The target was a DUF1902 domain-containing protein from a Gammaproteobacteria bacterium, and the sequence used may represent one domain of it. The site examined spans a helical segment and neighbouring strands and loops, with a mixture of nonpolar, polar and charged side chains.

Target sequence: MAVRYEPSILYKNFDITPIIRIFDDGTESAAQYIITDVEGNDIGDPVDSLGDACRLIDSLNEMLELDDISETTFAIANKRSA

Starting antibody Fv: VH: QVQLQESGPGLVKPSETLSLTCTVSGGSLSGDLIFWGWIRQPPGKGLEWIGSINHSGRTLYNPSLKSRVTISVDTSKNQFSLKMNSMTAADTAVYYCARLSLNYDRPTFNIVGASIDYWGQGTLVTVSS VL: QSALTQPPSVSGAPGQRVAISCTGSSANDLEGLDVHWYQQLPRTAPKLLIYGKDQRASGVPDRFSGSQSGTSASLVITGLQPEDEADYFCQSLDRSLKYTVFGTGTKVTVL

Predicted starting complex, target first:
């Protein structure tokens, strides 16, 4: 079994990459979608639609953006921790 | 498998700063759906979440404690740390480090929870003169 | 942050069924949130027992079950065993989806 990677789609600082599995008999799967951050880390398991990928990214960003006081601390710490 | 171990002093004087480190083995800190947290339990009492950090340094703090808490991460040492200022006798507790995995609802893909799938064994911190 | 409410204690004889409730306040109800459960044996760290409302963690016997409906959650232990004597905590996010909130804890006593 092989995997074909399609061109990535940039969405709100994440890359969404379609993947198609190619079976030994040459048939192809429906596309799944891999989400990666700017450092190349995978975000969860592959999902079954571009819409699902966008929904997960939106939910994660909303969670992280609601940390008002920690945002200032995060900006300073992130420069030194990373 | 992932293992977490707390280290730091077991005795802290009133008004001083607690400093604890958690060392992670059997896995890396990376993952945007993963947070690394501190949880405490006063003797004979319940659990209280102190705060969490992800591998890129984004923090979440318990609002009742955040004025005196700082959590940091050192990915090169596979560690994260807790500092808590102005300790009092009320802060005497077992302190746990932990891994939190964000959960999302499959139909909507909204974040709906964070489960704690790995716990350190805990370290007792006593605040006493 | 208001803790989730649990009964302070429940008890049962070996082989019996016990249930532990977990409820939020009006300001921090559980609607739409996953509730997780932890078992804490004496002098040990807690361990994950049930996640995602009703999913058993690896190695957890099927006599432990979780359920969640509306604004409340429940942990049920059937066929109660002496080794089930422990403290049990529920846990969720708060309504802002940022903060982790534990229940007040329930001591299960095996008679």
């Amino acid at each position: 079994m092989a995997v074909r990677y399609e061109p990535s789609i940039l969405y709100k600082n994440f890359d969404i990459t379609p993947i198609i599995r190619i079976f030994d008999d040459g048939t192809e799967s429906a596309a799944q979608y891999i989400i990666t951050d700017v450092e190349g880390n995978d975000i969860g398991d592959p999902v079954d639609s571009l819409g699902d990928a966008c929904r997960l990214i939106d939910s994660l960003n909303e969670m992280l953006e609601l940390d008002d006081i920690s945002e200032t601390t995060f900006a300073i710490a992130n420069k030194r921790s990373a | 498998q992932v293992q977490l171990q707390e280290s730091g002093p077991g005795l802290v004087k009133p008004s001083e700063t607690l400093s604890l480190t958690c060392t992670v083995s059997g896995g890396s800190l990376s993952g945007d759906l993963i947070f690394w947290g501190w949880i405490r339990q006063p003797p004979g009492k319940g659990l209280e979440w102190i705060g969490s950090i992800n591998h890129s340094g984004r923090t979440l703090y318990n609002p009742s404690l955040k004025s005196r808490v700082t959590i940091s991460v050192d990915t090169s040492k596979n560690q994260f740390s807790l500092k808590m200022n102005s300790m009092t006798a009320a802060d005497t507790a077992v302190y746990y480090c932990a891994r939190l995995s964000l959960n999302y609802d499959r139909p909507t893909f909204n974040i709906v929870g964070a489960s704690i799938d790995y716990w350190g064994q805990g370290t007792l911190v006593t605040v006493s003169s | 942050q208001s803790a989730l409410t649990q009964p302070p204690s429940v008890s049962g004889a070996p082989g019996q069924r016990v249930a532990i409730s977990c409820t939020g306040s009006s300001a921090n109800d559980l609607e739409g949130l996953d509730v997780h459960w932890y078992q804490q044996l004496p002098r040990t760290a807690p361990k994950l027992l049930i996640y995602g409302k009703d999913q058993r963690a690896s190695g957890v016997p099927d006599r432990f079950s979780g359920s969640q409906s509306g604004t409340s959650a429940s942990l049920v232990i059937t066929g109660l065993q002496p080794e089930d004597e422990a403290d049990y905590f529920c846990q969720s996010l708060d309504r802002s989806l940022k903060y982790t909130v534990f229940g007040t804890g329930t001591k299960v006593t095996v008679l």

All structures and outcomes described here were computed, and none was measured. Residues are numbered sequentially along each chain, not by an antibody numbering scheme, and binder residues are marked heavy or light. Each variant was built on the incumbent, the best design up to that point, and compared with it. The starting design could not be placed on the target with confidence.

## Heavy Ser56→Gly

Heavy Ser56→Gly left predicted binding essentially unchanged. Removing this small CDR-H2 side chain should make the loop more flexible, but the binding mode was uncertain both before and after. The starting design remained the incumbent.

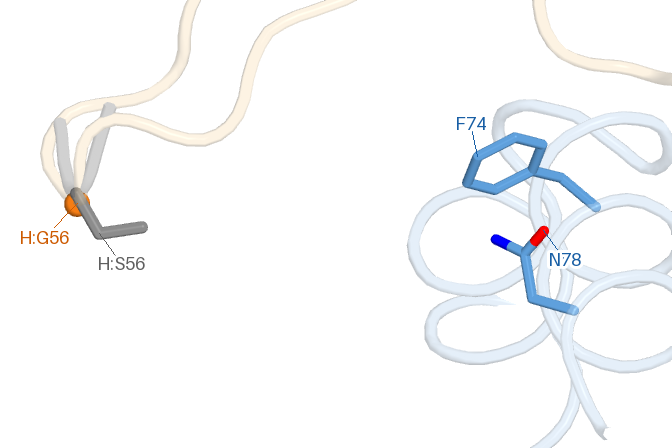
Heavy Ser56→Gly is shown with target Phe74 and Asn78, with the old side chain in gray, the new in orange and target residues in blue. Each close-up shows one of several predicted models, with close polar atoms joined by dashes; only those that persist from model to model count as bonds in the text.

## Heavy Gly57→Arg

With heavy Gly57→Arg, the prediction was about level with the incumbent. The arginine added a long, positively charged side chain to CDR-H2 but found no consistent partner on the target. It was not retained.

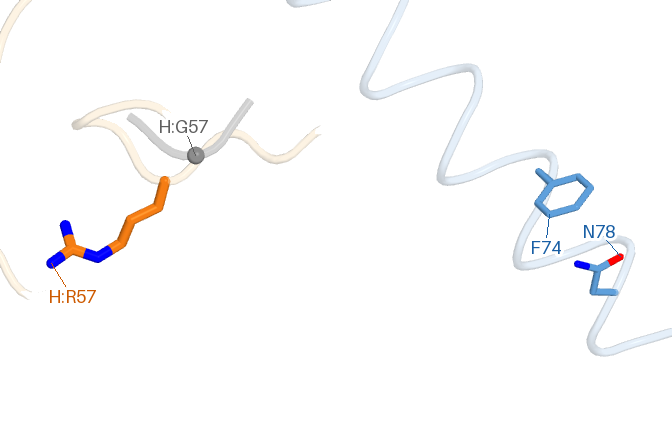
Heavy Gly57→Arg is shown with target Phe74 and Asn78.

## Heavy Arg58→Asn

Heavy Arg58→Asn came out ahead in the prediction. Where the incumbent had no reliable placement, the variant settled with this CDR-H2 asparagine against target Leu64. A shorter, neutral side chain may be easier to accommodate beside a leucine than a long, charged one. The variant became the incumbent.

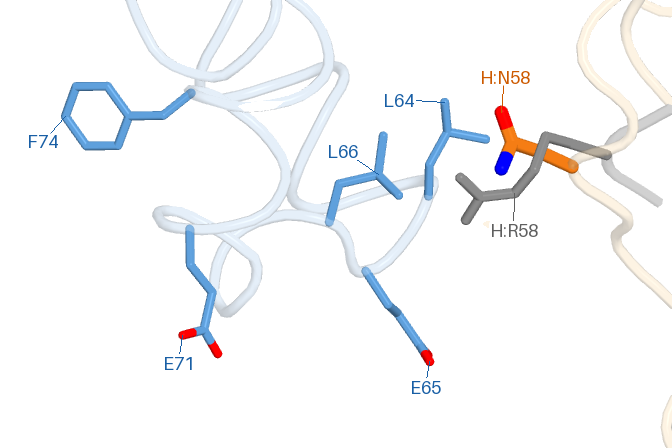
Heavy Arg58→Asn is shown with target Leu64, Glu65, Leu66, Glu71 and Phe74.

## Heavy Asn110→Tyr

Heavy Asn110→Tyr made no appreciable difference to the modelled interface. The CDR-H3 asparagine only grazed target Ser59, and the much larger tyrosine did the same. The extra aromatic surface brought no new packing and was not kept.

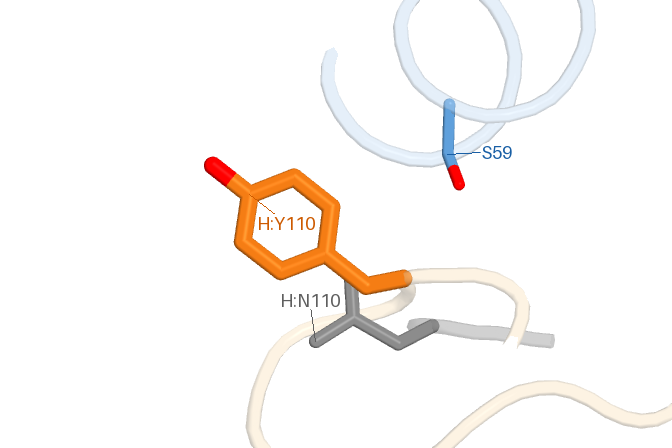
Heavy Asn110→Tyr is shown with target Ser59.

## Heavy Leu102→Glu

Predicted binding was weaker with heavy Leu102→Glu. The CDR-H3 leucine had rested against target Met63, whereas the glutamate variant could not be positioned reliably. A carboxylate is costly to strip of water and probably suited the nonpolar methionine poorly. The leucine stayed.

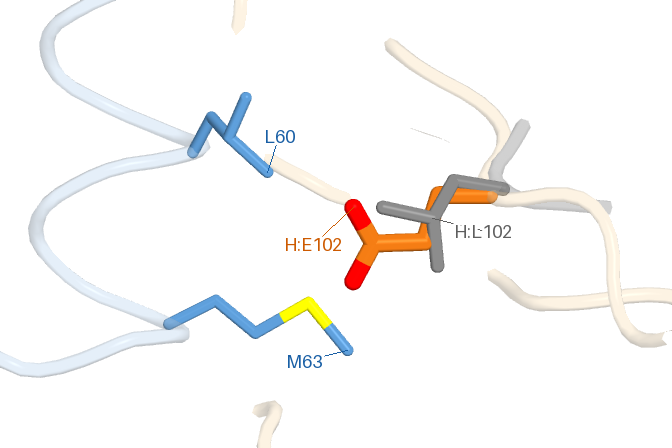
Heavy Leu102→Glu, laid onto the earlier design's pose, is shown with target Leu60 and Met63.

## Heavy Ser30→Asp + heavy Tyr104→Phe

The variant carrying heavy Ser30→Asp + heavy Tyr104→Phe was predicted to bind more weakly. In the incumbent, the CDR-H1 serine brushed target Asn41 and the CDR-H3 tyrosine lay against target Leu56. The variant had no well-defined binding mode. Either a new negative charge near an acidic target loop or the loss of the tyrosine hydroxyl could have been responsible. Both replacements were discarded.

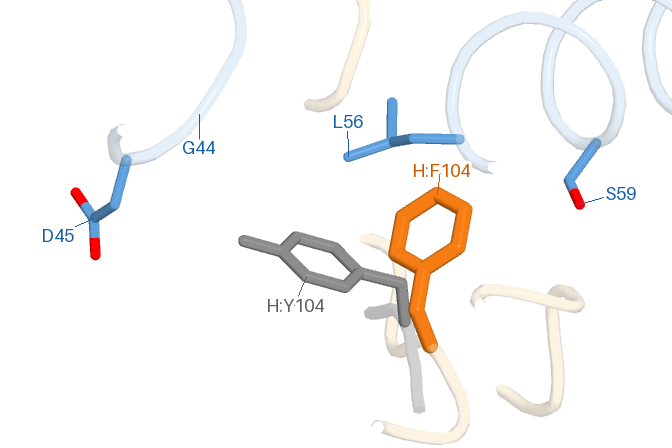
Heavy Tyr104→Phe is shown with target Gly44, Asp45, Leu56 and Ser59.

## Heavy Phe109→Asp

The modelled interface deteriorated sharply with heavy Phe109→Asp. The CDR-H3 phenylalanine had covered a patch formed by target Val47, Asp52, Arg55 and Leu56, and without it the complex became uncertain. Although aspartate could in principle pair with Arg55, it offers little nonpolar surface to the valine and leucine and might be repelled by Asp52. The incumbent stood.

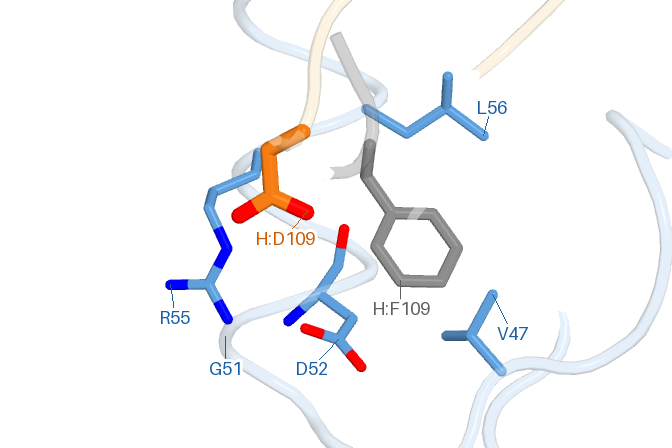
Heavy Phe109→Asp, laid onto the earlier design's pose, is shown with target Val47, Gly51, Asp52, Arg55 and Leu56.

## Heavy Asn110→Lys

Heavy Asn110→Lys was expected to enhance affinity. Like asparagine and tyrosine before it, the lysine made only glancing contact with target Ser59, so direct contacts did not explain the gain. Longer-range attraction to the acidic target is one possibility, consistent with the lack of effect from neutral tyrosine. The lysine was carried forward.

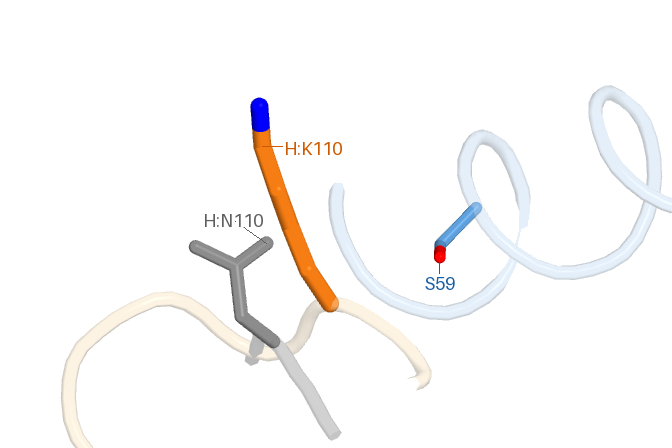
Heavy Asn110→Lys is shown with target Ser59.

## Heavy Phe109→Gln + light Ser96→Asp

Heavy Phe109→Gln + light Ser96→Asp fell far behind in the prediction. The phenylalanine's packing on target Val47, Asp52, Arg55 and Leu56 again gave way to an unresolved complex. The CDR-L3 serine had made no lasting contact. The aspartate result at heavy 109 suggested that a polar residue there was the main problem, although the added light-chain charge may have contributed. Neither replacement was adopted.

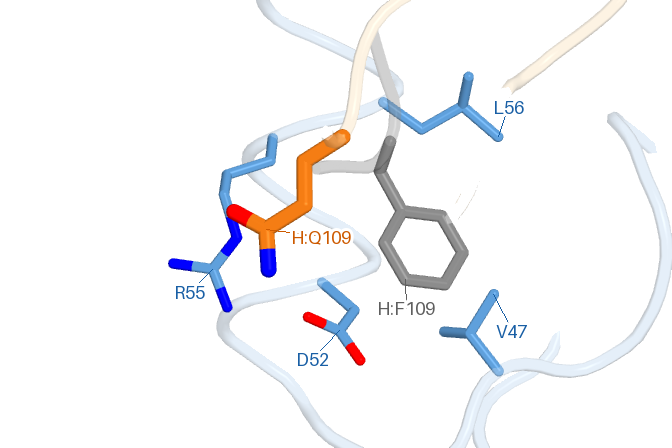
Heavy Phe109→Gln, laid onto the earlier design's pose, is shown with target Val47, Asp52, Arg55 and Leu56.

## Light Leu97→Phe + light Lys98→Met

Predicted binding held steady with light Leu97→Phe + light Lys98→Met. In CDR-L3, position 97 exchanged a marginal contact with target Met63 for packing on Ser70 and Thr73, while position 98 kept Met63 but lost Leu66.

Elsewhere, heavy Leu60 reached target Leu64, heavy Pro63 met target Ser70, and heavy Tyr61 formed a backbone hydrogen bond to target Asp67. Heavy Phe35 lost target Leu64. The gains and losses apparently balanced, and the incumbent was kept.

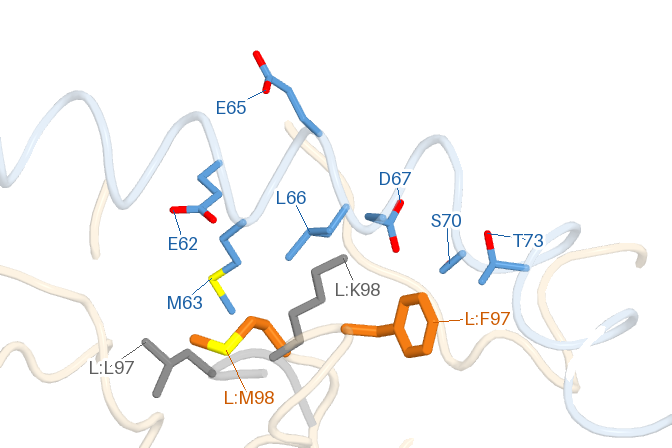
Light Leu97→Phe + light Lys98→Met is shown with target Glu62, Met63, Glu65, Leu66, Asp67, Ser70 and Thr73.

## Light Lys98→Val

Light Lys98→Val was expected to reduce affinity. The lysine had lain against target Met63 and Leu66, while the valine contacted Met63 and Asp67. Target Asp67 also gained a salt bridge with heavy Lys66 and a hydrogen bond with light Tyr99, so the added polar contacts did not translate into a benefit. Since methionine had been tolerated in the preceding pair, this position may prefer a long, flexible side chain to a short, branched one. The lysine was retained.

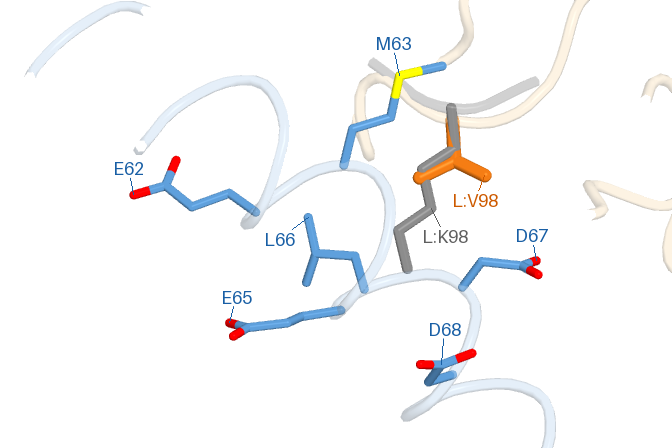
Light Lys98→Val is shown with target Glu62, Met63, Glu65, Leu66, Asp67 and Asp68.

## Heavy Phe35→Trp

With heavy Phe35→Trp, the variant came out behind in the prediction. The CDR-H1 phenylalanine had contacted target Leu64, and the tryptophan reached Met63 as well. However, heavy Ile111 in CDR-H3 lost its packing on target Leu60. The larger ring may have crowded the interface and displaced a more useful contact. It was rejected.

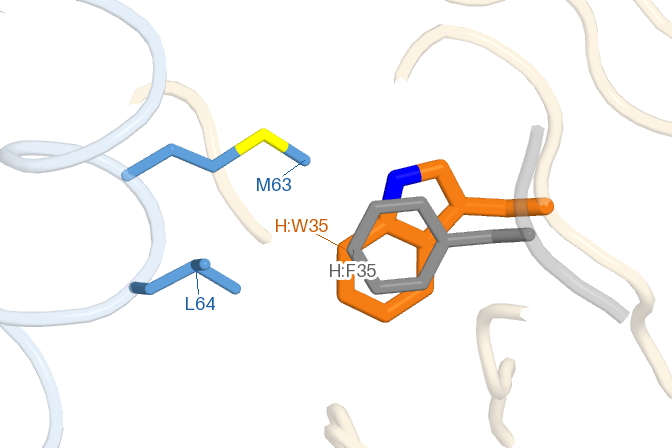
Heavy Phe35→Trp is shown with target Met63 and Leu64.

## Heavy Asp32→Leu

Predicted binding was stronger with heavy Asp32→Leu. The CDR-H1 aspartate had touched target Gly44 and hydrogen-bonded to its backbone, but sat close to the like-charged Asp45. The leucine instead nestled against target Phe14, Ile35, Asp37, Asn41, Asp42 and Ile43, and formed a main-chain hydrogen bond with the backbone of Asp42. Heavy His55 also gained packing on target Asn41.

The replacement probably both relieved charge repulsion and filled a hydrophobic recess lined by the phenylalanine and isoleucines. This variant became the incumbent.

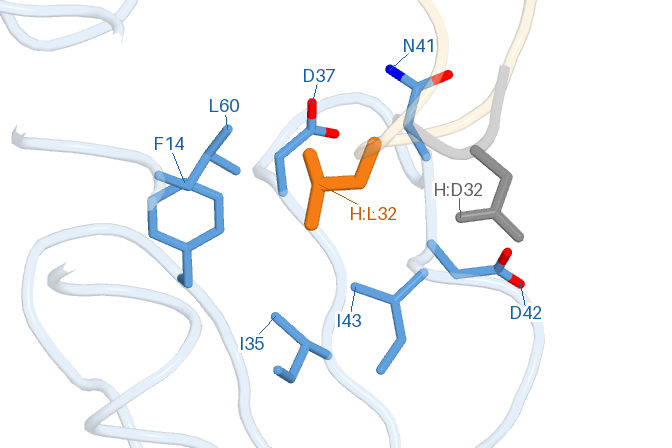
Heavy Asp32→Leu is shown with target Phe14, Ile35, Asp37, Asn41, Asp42, Ile43 and Leu60.

## Heavy Leu60→Phe + heavy Phe109→Met

The modelled interface improved with heavy Leu60→Phe + heavy Phe109→Met. The CDR-H2 leucine had only skimmed target Met63, whereas the phenylalanine packed against both Met63 and Leu64. The methionine preserved the contacts with target Val47, Asp52, Arg55 and Leu56, suggesting that this patch needs nonpolar bulk but not necessarily a ring.

Heavy Phe35 shifted from target Leu64 to Met63, and light Lys98 lost its contact with that methionine. Neither replacement was tested alone, so the gain could not be apportioned. Both were carried forward.

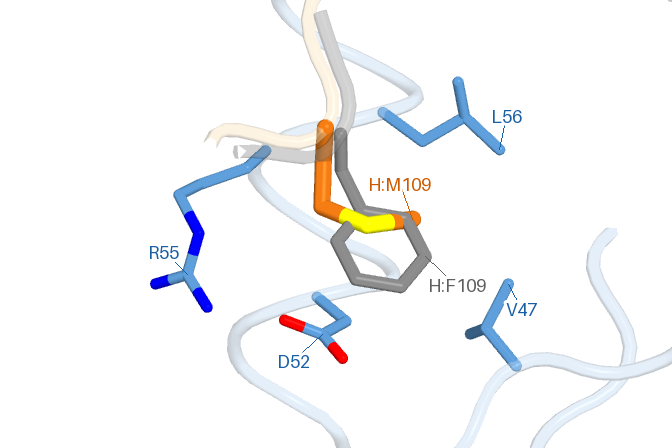
Heavy Phe109→Met is shown with target Val47, Asp52, Arg55 and Leu56.

## Heavy Phe35→Tyr + heavy Phe60→Ile

Heavy Phe35→Tyr + heavy Phe60→Ile was predicted to bind more weakly. The tyrosine kept the contact with target Met63, but the isoleucine lost Leu64 and scarcely reached Met63, much like the original leucine. Reduced packing at heavy 60 was a plausible cause, though the added hydroxyl at heavy 35 could also have mattered. Both phenylalanines stayed.

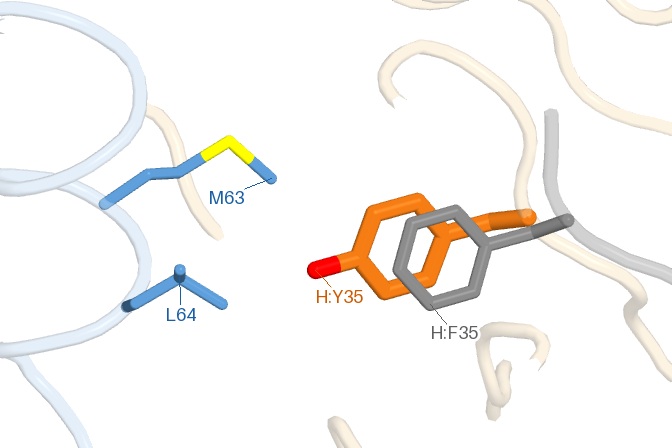
Heavy Phe35→Tyr is shown with target Met63 and Leu64.

## Heavy Thr108→Ser + light Leu97→Gly

Heavy Thr108→Ser + light Leu97→Gly had little effect on predicted binding. Before and after, the CDR-H3 residue made only slight contact with target Arg55, as did the CDR-L3 residue with target Met63. Both positions appeared peripheral enough to tolerate smaller residues. The incumbent was unchanged.

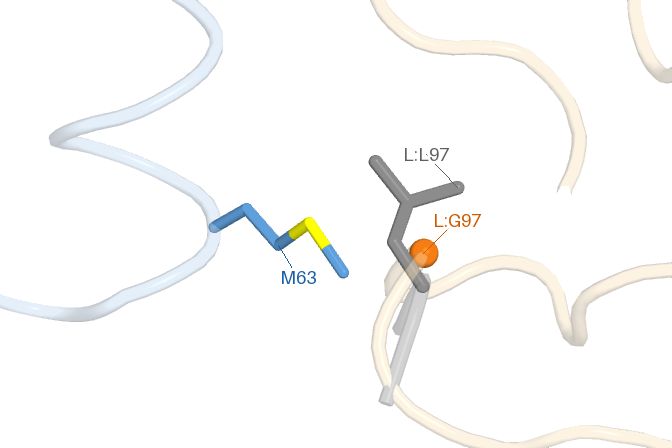
Light Leu97→Gly is shown with target Met63.

## The resulting design

The best design overall carried heavy Asp32→Leu + Arg58→Asn + Leu60→Phe + Phe109→Met + Asn110→Lys, with the light chain unaltered. It came out far ahead of the starting design in the prediction, although confidence in its interface was only moderate.

Final sequence: VH: QVQLQESGPGLVKPSETLSLTCTVSGGSLSGLLIFWGWIRQPPGKGLEWIGSINHSGNTFYNPSLKSRVTISVDTSKNQFSLKMNSMTAADTAVYYCARLSLNYDRPTMKIVGASIDYWGQGTLVTVSS VL: QSALTQPPSVSGAPGQRVAISCTGSSANDLEGLDVHWYQQLPRTAPKLLIYGKDQRASGVPDRFSGSQSGTSASLVITGLQPEDEADYFCQSLDRSLKYTVFGTGTKVTVL

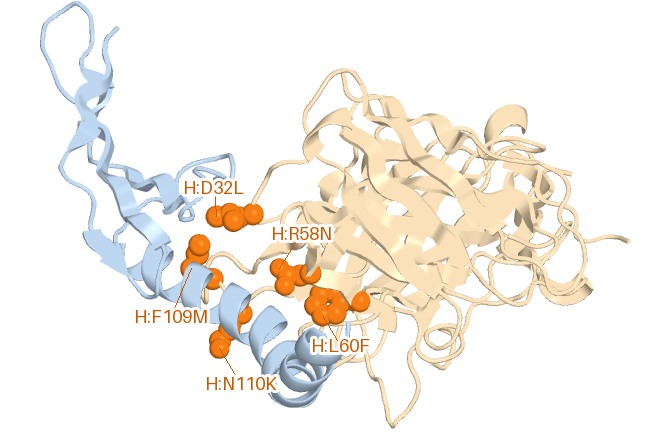
The whole final complex is shown with the target in pale blue, the binder in pale orange and the side chains that differ from the start as orange spheres.

## What the predictions favored

The predictions favored largely nonpolar packing by the heavy chain in three regions. At the strand and loop surface around target Phe14, Ile35 and Ile43, leucine was preferred to aspartate at heavy 32. It was supported by heavy Leu33 on target Ile43 and by a hydrogen bond from heavy His55 to target Asn41. The patch of target Val47, Asp52, Arg55 and Leu56 called for a sizeable nonpolar residue at heavy 109, either methionine or phenylalanine, with heavy Tyr104 also against Leu56.

Further along the helix, target Met63 was covered by heavy Phe35, Phe60 and Leu102, and target Leu64 by heavy Phe60 and the small, neutral Asn58. Heavy Ile111 packed against target Ser59, Leu60 and Met63 and made a backbone hydrogen bond to Ser59. Lysine was preferred at heavy 110, possibly for its charge.

The predictions argued against acidic residues at heavy 32, 102 and 109, tryptophan at heavy 35 and valine at light 98. Variants with glutamine at heavy 109, or with tyrosine at heavy 35 and isoleucine at heavy 60, also fared worse, though only as paired replacements. Overall, the modelled interface favored well-fitted hydrophobic side chains on the target's nonpolar patches, with negative charge kept away from those patches and from its acidic loop.